Q: The target is a DUF1806 family protein from Staphylococcaceae: MGLKRIDEAEVQRLLDAHKNEPVYLYAEVTSGVYASHNDDTKFNAGTFVRNVQITYTEGTLKGGGNFEYRVGLKLDNDGWVYVTGLSHYTVEDGVFILHGIDHDGKLAAALEISREKLKK

The starting nanobody, numbered sequentially along its chain, is: QVQLQESGGGLVQPGGSLRLSCAASGSITRNNIMGWYRQTPGNQRELVATILYDGGPDYADSLKGRFTISRENAENTVYLQMNSLKPEDTAIYYCKYFEVSRGFRESDYWGQGTQVTVSS

In silico complex, binder last:
């Protein structure tokens, strides 16, 4: 599958297909989605999660209309994972991936869900 | 590595049409967005249009349906059909190849540009 704009029904289906079983989570978001990692005048703080095993009981896609989708994962331990700023999705090597890509073609967010450990 | 070669620019009268082409070669994936940007002297490059590998064009609002982007994946080539050209469309038109992959990875590549001149 190639990179696609978020299709609400298909992404919701993919979220539901991974619920109630252990999965590995990768997530990365840069601080100030509008600021690039390439801005020489500042170092942007970000959040990085890799190969954290979770089980979620609900996965929900919300938003739309202007590339502002968000995903909430309700974990089986009453925890939550939220990632915002999502616009595109794909499946790459069996990994379900949501990307946040702005109009200028800059990658600002990713949420990746895999049944196997993510190797990179 | 991806290399881009633009063609199809030139001199045209107001009201005329041109078709720009951008051929991509090298390590092409399905997780790309290709597009066209334009630049006049003293100004930043501005978005004209983008297109996903499987279609789904997106346009700058200011172009009001005069331009159409399309792609031919068998040849990794993207086209910009420009109709009803006006003197303000005079610019260097650049092709861009933007690609994302898992693990929060991105890359972009730019062509050398092709001059479009609309003059009376």
């Amino acid at each position: 599958m190639g990179l696609k704009r978020i299709d609400e029904a298909e992404v919701q289906r993919l979220l539901d297909a991974h619920k109630n079983e252990p999965v590995y989570l990768y997530a990365e978001v840069t601080s100030g989605v509008y600021a690039s990692h390439n801005d020489d005048t500042k170092f942007n703080a970000g959040t990085f999660v890799r190969n954290v095993q979770i089980t979620y009981t609900e996965g929900t896609l919300k938003g739309g209309g202007n590339f502002e989708y968000r995903v909430g994962l309700k974990l089986d331990n009453d925890g939550w994972v939220y990632v915002t700023g999502l616009s595109h999705y794909t499946v790459e090597d069996g990994v379900f991936i949501l990307h946040g890509i702005d109009h200028d073609g800059k990658l600002a967010a990713a949420l990746e869900i895999s049944r196997e450990k993510l190797k990179k | 590595q991806v290399q881009l070669q633009e063609s199809g620019g030139g001199l045209v009268q107001p009201g005329g049409s041109l078709r720009l082409s951008c051929a991509a070669s090298g390590s092409i994936t399905r997780n790309n967005i290709m597009g066209w940007y334009r630049q006049t002297p003293g100004n930043q490059r501005e978005l004209v249009a983008t297109i996903l590998y499987d279609g789904g064009p997106d346009y700058a609002d200011s172009l009001k349906g005069r331009f159409t982007i399309s792609r031919e994946n068998a040849e990794n080539t993207v086209y910009l059909q420009m109709n009803s050209l006006k003197p303000e469309d005079t610019a260097i038109y650049y092709c861009k190849y933007f690609e994302v992959s898992r693990g929060f990875r991105e890359s972009d590549y730019w062509g050398q540009g092709t001059q479009v001149t609309v003059s009376s």

A: The structures and binding effects here are model predictions, so experiments might show something different.

Q: Is Gly55Asp + Asp58Glu + Ser101Thr in the binder positive, negative or null for affinity?

A: Strongly negative, by prediction. In the parent, the best design so far, Asp58 in CDR2 forms a salt bridge with target Arg5, while Gly55 and Ser101 only graze the target. The variant cannot be placed reliably, so contacts don't reveal which change is responsible.

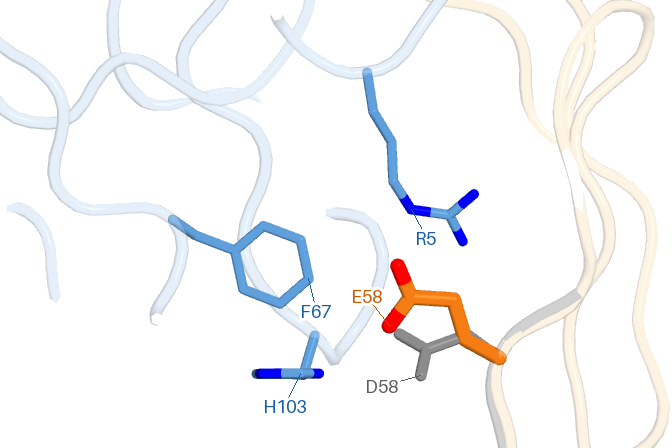
Asp58Glu is overlaid on the parent's pose near target Arg5, Phe67 and His103, with the old side chain gray, the new one orange and target residues blue. In every panel, a dashed line is a polar contact in that particular model; the text goes by what most predictions agree on, which may be fewer bonds.

Q: Is Ile33Val + Asp58Glu + Gly103Arg neutral as far as binding goes?

A: No, it's predicted to be very detrimental. The parent's Ile33 rests against target Leu3 and Ile101, and its Gly103 backbone hydrogen-bonds to target Tyr26 and Glu112. Valine may loosen that packing, arginine may crowd the loop and glutamate may shift the salt bridge, but no dependable pose emerges to check.

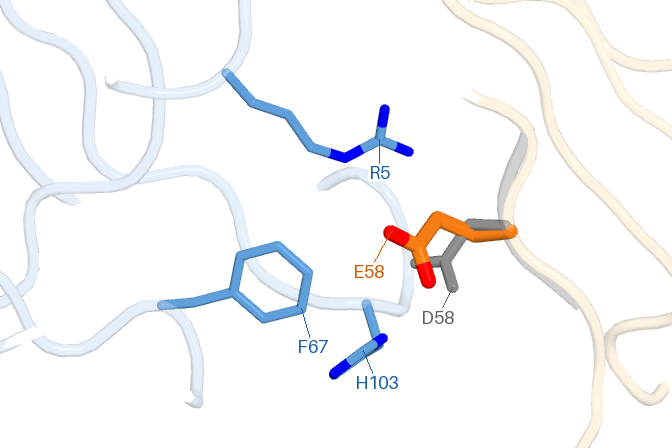
Asp58Glu is overlaid on the parent's pose beside target Arg5, Phe67 and His103.

Q: What would you anticipate from Arg30Tyr + Phe98Asp + Arg102His?

A: A steep decline in predicted binding. In the parent, Arg30 makes a backbone hydrogen bond with target Leu3, Phe98 covers target Ile101, Gly105 and Lys106, and Arg102 engages target Glu92. The variant's placement is uncertain. Putting a charged aspartate against a hydrophobic patch is one plausible cost.

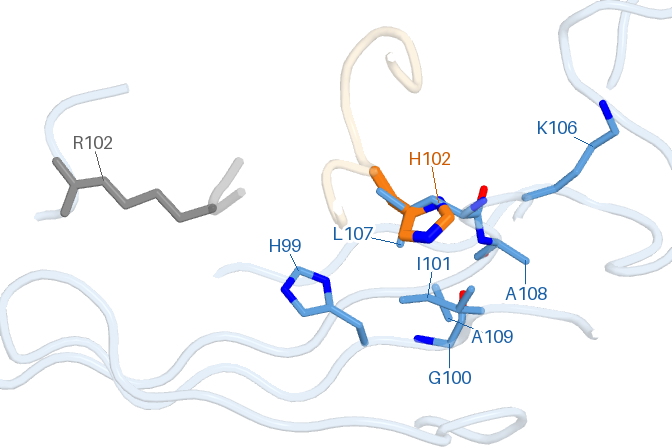
Arg102His is overlaid on the parent's pose, with target His99, Ile101 and Leu107 among the residues drawn.

Q: Does binding get worse or better with Ile33Leu + Phe98Ile + Arg105Tyr?

A: Much worse, the model predicts. Binder Ile33 and Phe98 both lean on target Ile101, while binder Arg105 just brushes target Leu107. The first two stay hydrophobic, yet no convincing pose results, so shape may matter too.

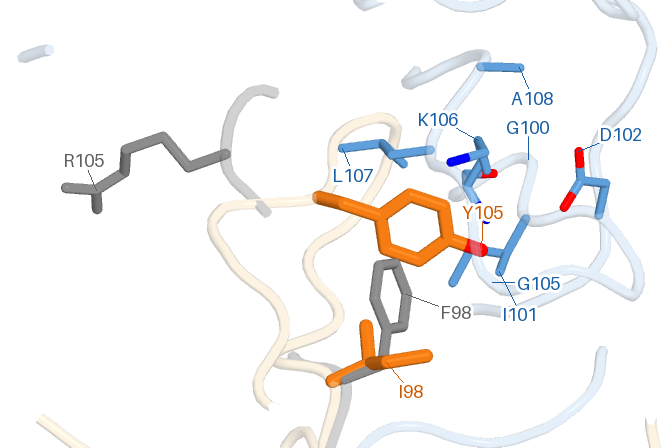
Arg105Tyr and Phe98Ile are overlaid on the parent's pose near target Ile101, Lys106 and Leu107.

Q: Rate Arg30Leu alone as positive, negative or null for affinity.

A: Negative, by a wide predicted margin. Binder Arg30 bonds to target Leu3 backbone to backbone, which leucine could also do, yet the variant has no reliable pose. That contact doesn't explain the result; arginine's charge or polarity may contribute.

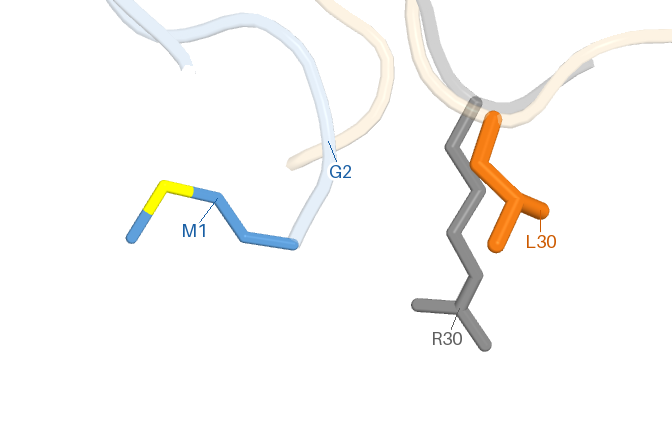
Arg30Leu is overlaid on the parent's pose next to target Met1 and Gly2.

Q: Is Gly56Asp + Val100Asn + Glu106Met neutral for binding?

A: No, it's computed to be highly detrimental. In the parent, the Gly56 backbone bonds to target Arg5, Glu106 bonds to the backbone of target Leu107, and Val100 nestles among target Leu3, His99, Ile101 and Leu107. Polar asparagine probably suits that largely nonpolar site poorly, though the new pose is doubtful and the changes come together.

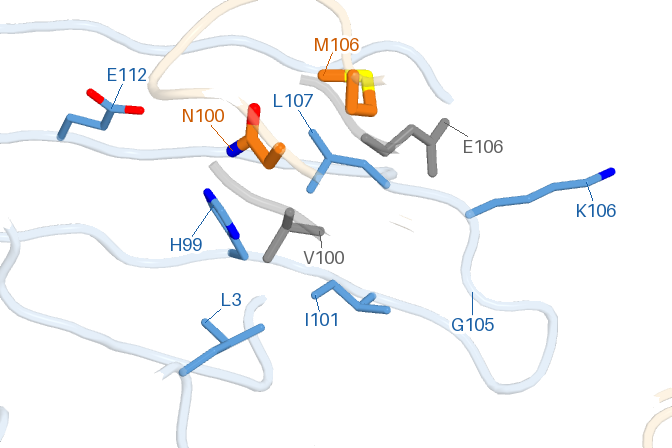
Val100Asn and Glu106Met appear with target Leu3, His99, Ile101 and Leu107.

Q: What would you expect from Glu106Tyr?

A: A predicted improvement, and it becomes the parent. This CDR3 position gives up its hydrogen bond to the backbone of target Leu107 but still lies against that residue, and an aromatic ring plausibly suits leucine better than a carboxylate does. Elsewhere, binder Arg102 gains a salt bridge with target Asp93, while binder Phe98 and Val100 lose touch with target Lys106 and Ile101, respectively.

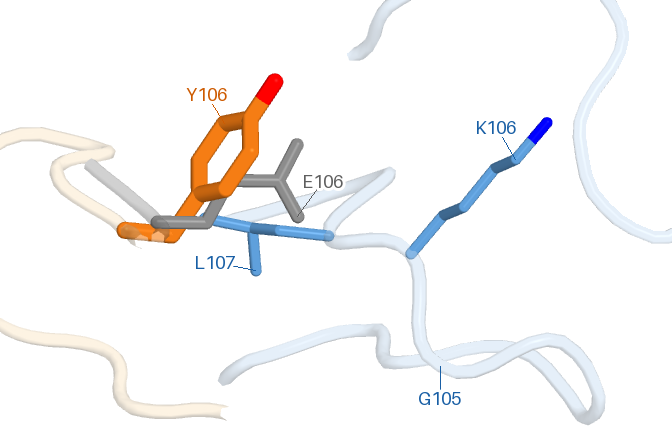
Glu106Tyr is shown beside target Gly105, Lys106 and Leu107.

Q: Is binding worse or better with Thr50Pro?

A: Far worse, according to the prediction. Binder Thr50 skims target Arg5, and proline makes no lasting contact. That arginine loses its hydrogen bond to binder Gly56 and pairs with binder Asp58. Proline restricts the backbone and lacks an amide hydrogen, so it may distort the base of CDR2.

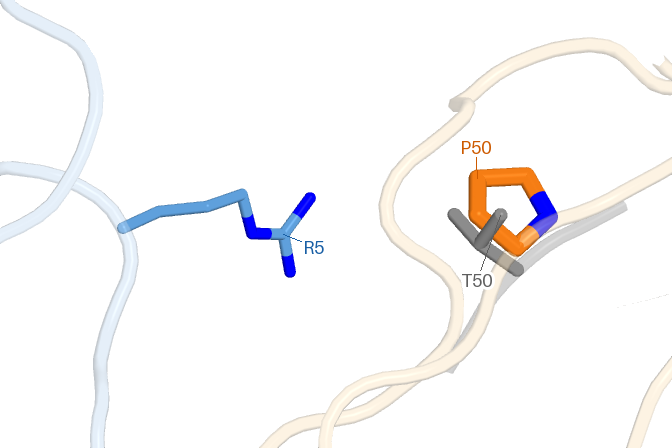
Thr50Pro is shown with target Arg5.

Q: How do you rate Thr50Trp + Lys96Met + Phe98Tyr for affinity?

A: Sharply negative in the model. The parent's Lys96 hydrogen-bonds to the backbone of target Asp104 and Gly105, which a methionine side chain cannot do. Tryptophan adds bulk near target Arg5, and tyrosine adds a hydroxyl near target Ile101 and Leu107. Without a trustworthy pose, all remain suspects.

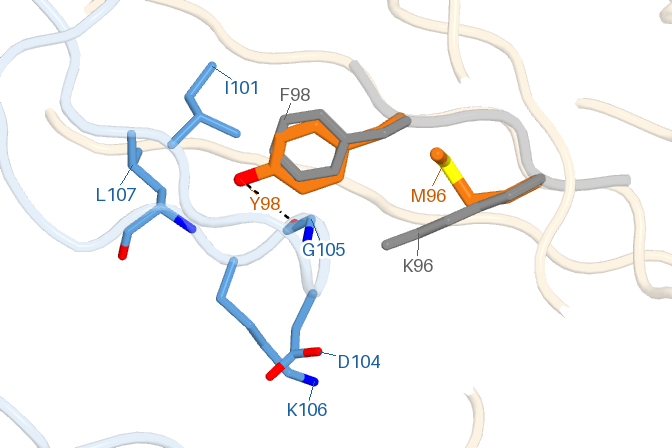
Phe98Tyr and Lys96Met appear with target Ile101, Asp104, Gly105 and Leu107.

Q: Is Val100Phe a neutral change?

A: No, it's predicted to do substantial harm. The ring keeps valine's contacts with target Leu3, His99 and Leu107 and also reaches Ile101. However, binder Phe98 comes away from target Ile101 and Leu107, and binder Ile33 from target His88. The larger residue seems to displace its neighbours, a cost that new hydrogen bonds from binder Asn31 to target Thr90 and Glu92 don't offset.

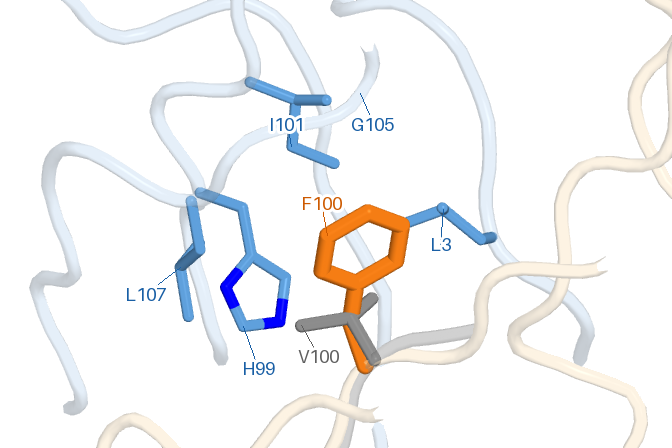
Val100Phe is shown among target Leu3, His99, Ile101 and Leu107.

Q: What outcome would you anticipate for Ile33Ala + Asp58Glu + Ser101Asn?

A: A large drop in computed binding. The parent's Ile33 sits against target Leu3, His88 and Ile101, whereas the other two positions hardly touch the target. Alanine could leave a hydrophobic gap, but it isn't tested alone and the variant's position is unresolved.

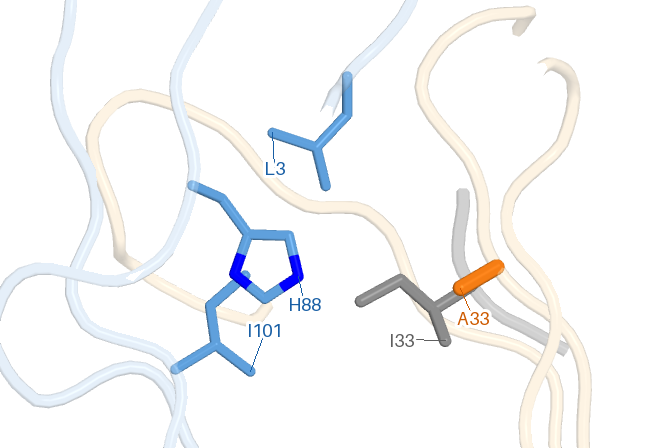
Ile33Ala is overlaid on the parent's pose near target Leu3, His88 and Ile101.

Q: Does Val100Thr make binding worse or better?

A: Worse, by prediction. Threonine is about valine's size, stays against target His99 and Leu107, and adds a hydrogen bond to that histidine, but it loses target Leu3. Binder Asn31 and Pro57 gain hydrogen bonds too, which suggests that nonpolar packing here is worth more than extra polar contacts.

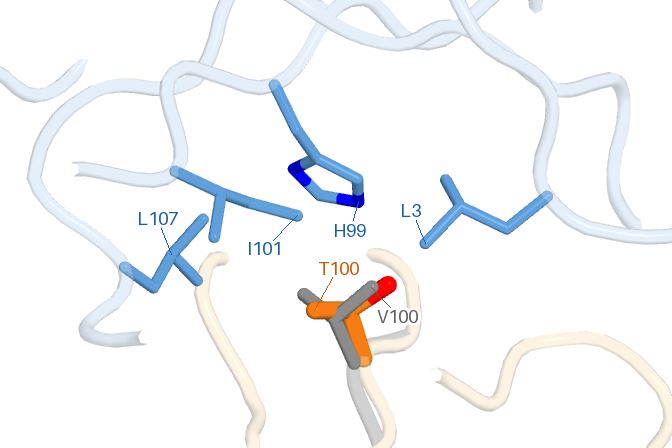
Val100Thr is shown among target Leu3, His99, Ile101 and Leu107.

Q: Is Asp58Val positive, negative or null for affinity?

A: Negative, the model expects. In this parent, Asp58 only grazes target Arg5, and valine presses against it more closely. Removing a negative charge near that arginine may cost more than the packing returns.

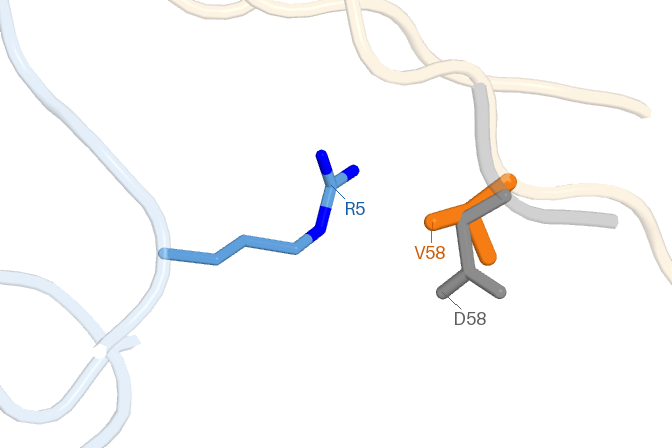
Asp58Val is shown beside target Arg5.

Q: Would Arg30Ile + Leu52Tyr + Arg105Glu leave binding unchanged?

A: No, predicted binding falls a long way. The parent's Leu52 lies along target Leu3, Lys4 and Arg5, where tyrosine may be too large, and its Arg105 brushes target Leu107 and Lys120. No credible pose emerges, as with Arg30Leu, so a hydrophobic residue at binder position 30 might be enough to account for it.

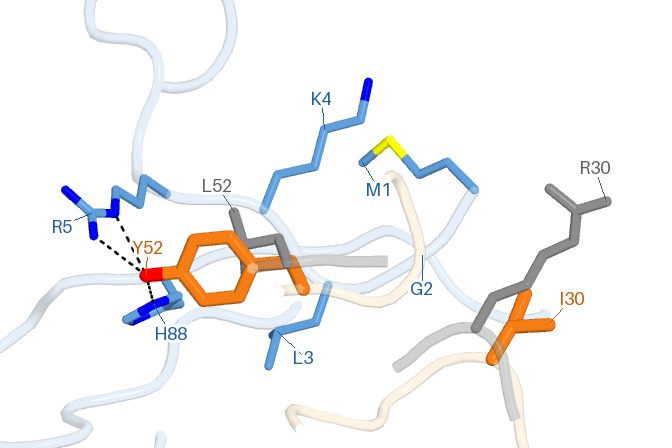
Leu52Tyr and Arg30Ile appear with target Met1 through Arg5 and His88.

Q: If you tried Ile33Tyr + Thr50Gly + Tyr106His, what would you expect?

A: A severe decline in modelled binding. Tyrosine may overfill the space by target Leu3, His88 and Ile101, glycine may loosen CDR2, and histidine offers target Leu107 a smaller, more polar ring. These are inferences from the parent, since the variant can't be positioned with confidence.

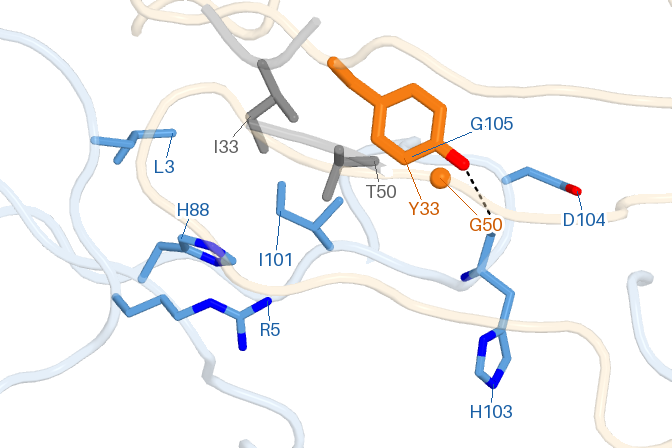
Ile33Tyr and Thr50Gly appear with target Leu3, Arg5, His88 and Ile101.

Q: Does binding get worse or better with Asn32Gln + Gly56Asp + Phe104Met?

A: Better, by prediction, and all three join the parent. Binder Asp56 forms a salt bridge with target Arg5 in place of glycine's backbone hydrogen bond. Binder Met104 keeps target Glu28 and Leu107 through Ala110 but loses Tyr26 and Thr30, while binder Gln32 just reaches target Leu3. Among other shifts, binder Leu52 trades target Leu3 for His88. The charge pair is an appealing explanation, but no variant isolates it, and Gly56Asp also belongs to an earlier combination that fares badly.

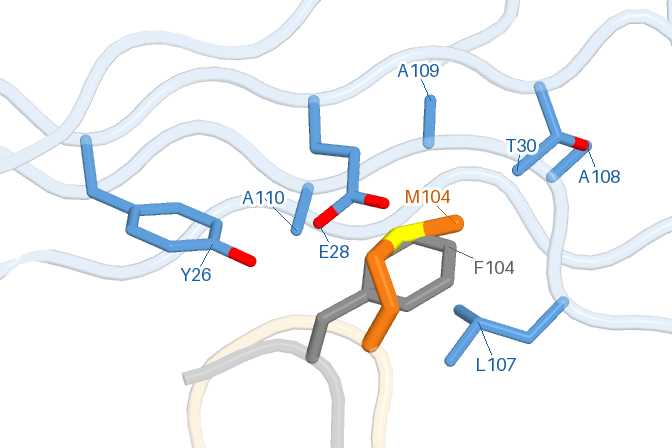
Phe104Met is shown with target Tyr26, Glu28, Thr30 and Leu107 through Ala110.

Q: Rate the step Thr29Ser + Ser101Gly + Asp108Glu for affinity.

A: Positive in the model, so it becomes the parent. Binder positions 29 and 108 make no persistent target contact before or after, and Gly101 keeps serine's backbone hydrogen bond to target His99. Binder Arg102 loses its packing against target Ile97. The contacts don't explain the gain.

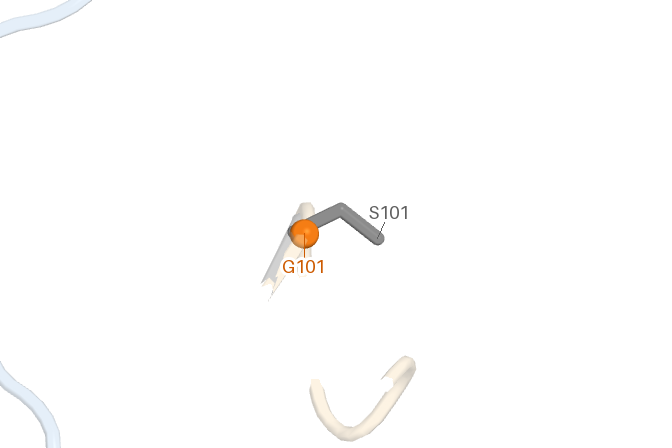
Ser101Gly is shown with no target residue close enough to draw.

Q: Is Arg30Lys + Phe98Leu + Met104Gly neutral for binding?

A: No, it's predicted to be detrimental. Binder Lys30 keeps the backbone bond with target Leu3, and binder Leu98 still meets target Ile101. Binder Gly104 gains a backbone hydrogen bond to target Tyr26 but gives up methionine's packing against target Glu28 and Leu107 through Ala110. That loss is the likeliest cost, though it isn't isolated.

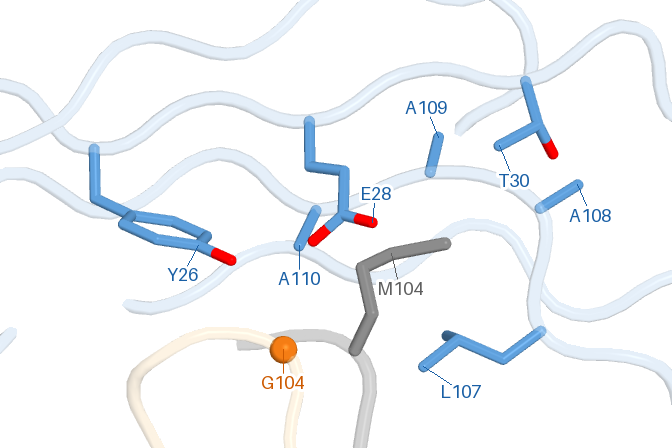
Met104Gly is shown with target Tyr26, Glu28, Thr30 and Leu107 through Ala110.

Q: Which design comes out best overall?

A: The one carrying Thr29Ser + Asn32Gln + Gly56Asp + Ser101Gly + Phe104Met + Glu106Tyr + Asp108Glu. It has a confidently modelled interface and is predicted to bind far better than the start: QVQLQESGGGLVQPGGSLRLSCAASGSISRNQIMGWYRQTPGNQRELVATILYDGDPDYADSLKGRFTISRENAENTVYLQMNSLKPEDTAIYYCKYFEVGRGMRYSEYWGQGTQVTVSS

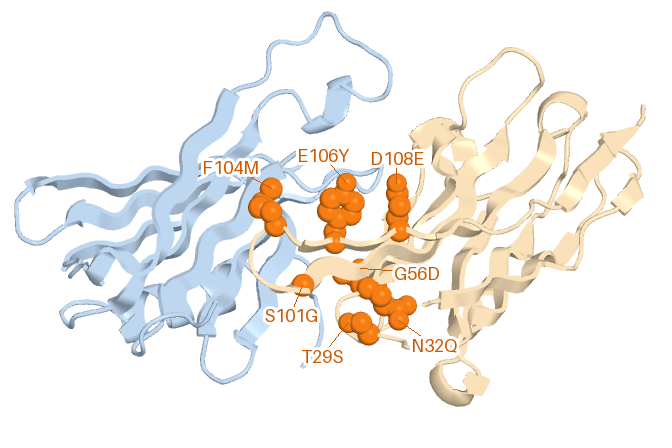
The whole complex shows the target in pale blue, the binder in pale orange and side chains that differ from the start as orange spheres.

Q: What does this target want from a binder?

A: The predictions favor closely fitted hydrophobic side chains against target Leu3, Ile101 and Leu107, supplied by binder Ile33, Phe98, Val100 and Tyr106. Binder position 100 seems to need something compact and nonpolar, 106 does better with tyrosine than glutamate, and 104 appears to want enough side chain to cover target Leu107 through Ala110.

Around that patch, the favored design matches charges: binder Asp54 and Asp56 pair with target Lys4 and Arg5, and binder Arg102 with target Glu112. It keeps binder Asp58, now bonded to target His103, and binder Lys96, bonded to the backbone of target Asp104. The backbones of binder Arg30, Gly101 and Gly103 hold target Leu3, His99 and Glu112, respectively.

The clearest things to avoid in the binder are leucine at 30, proline at 50, valine at 58, and a bulky or polar residue at 100. The predictions favor preserving the fit of the hydrophobic patch over adding contacts that disturb it.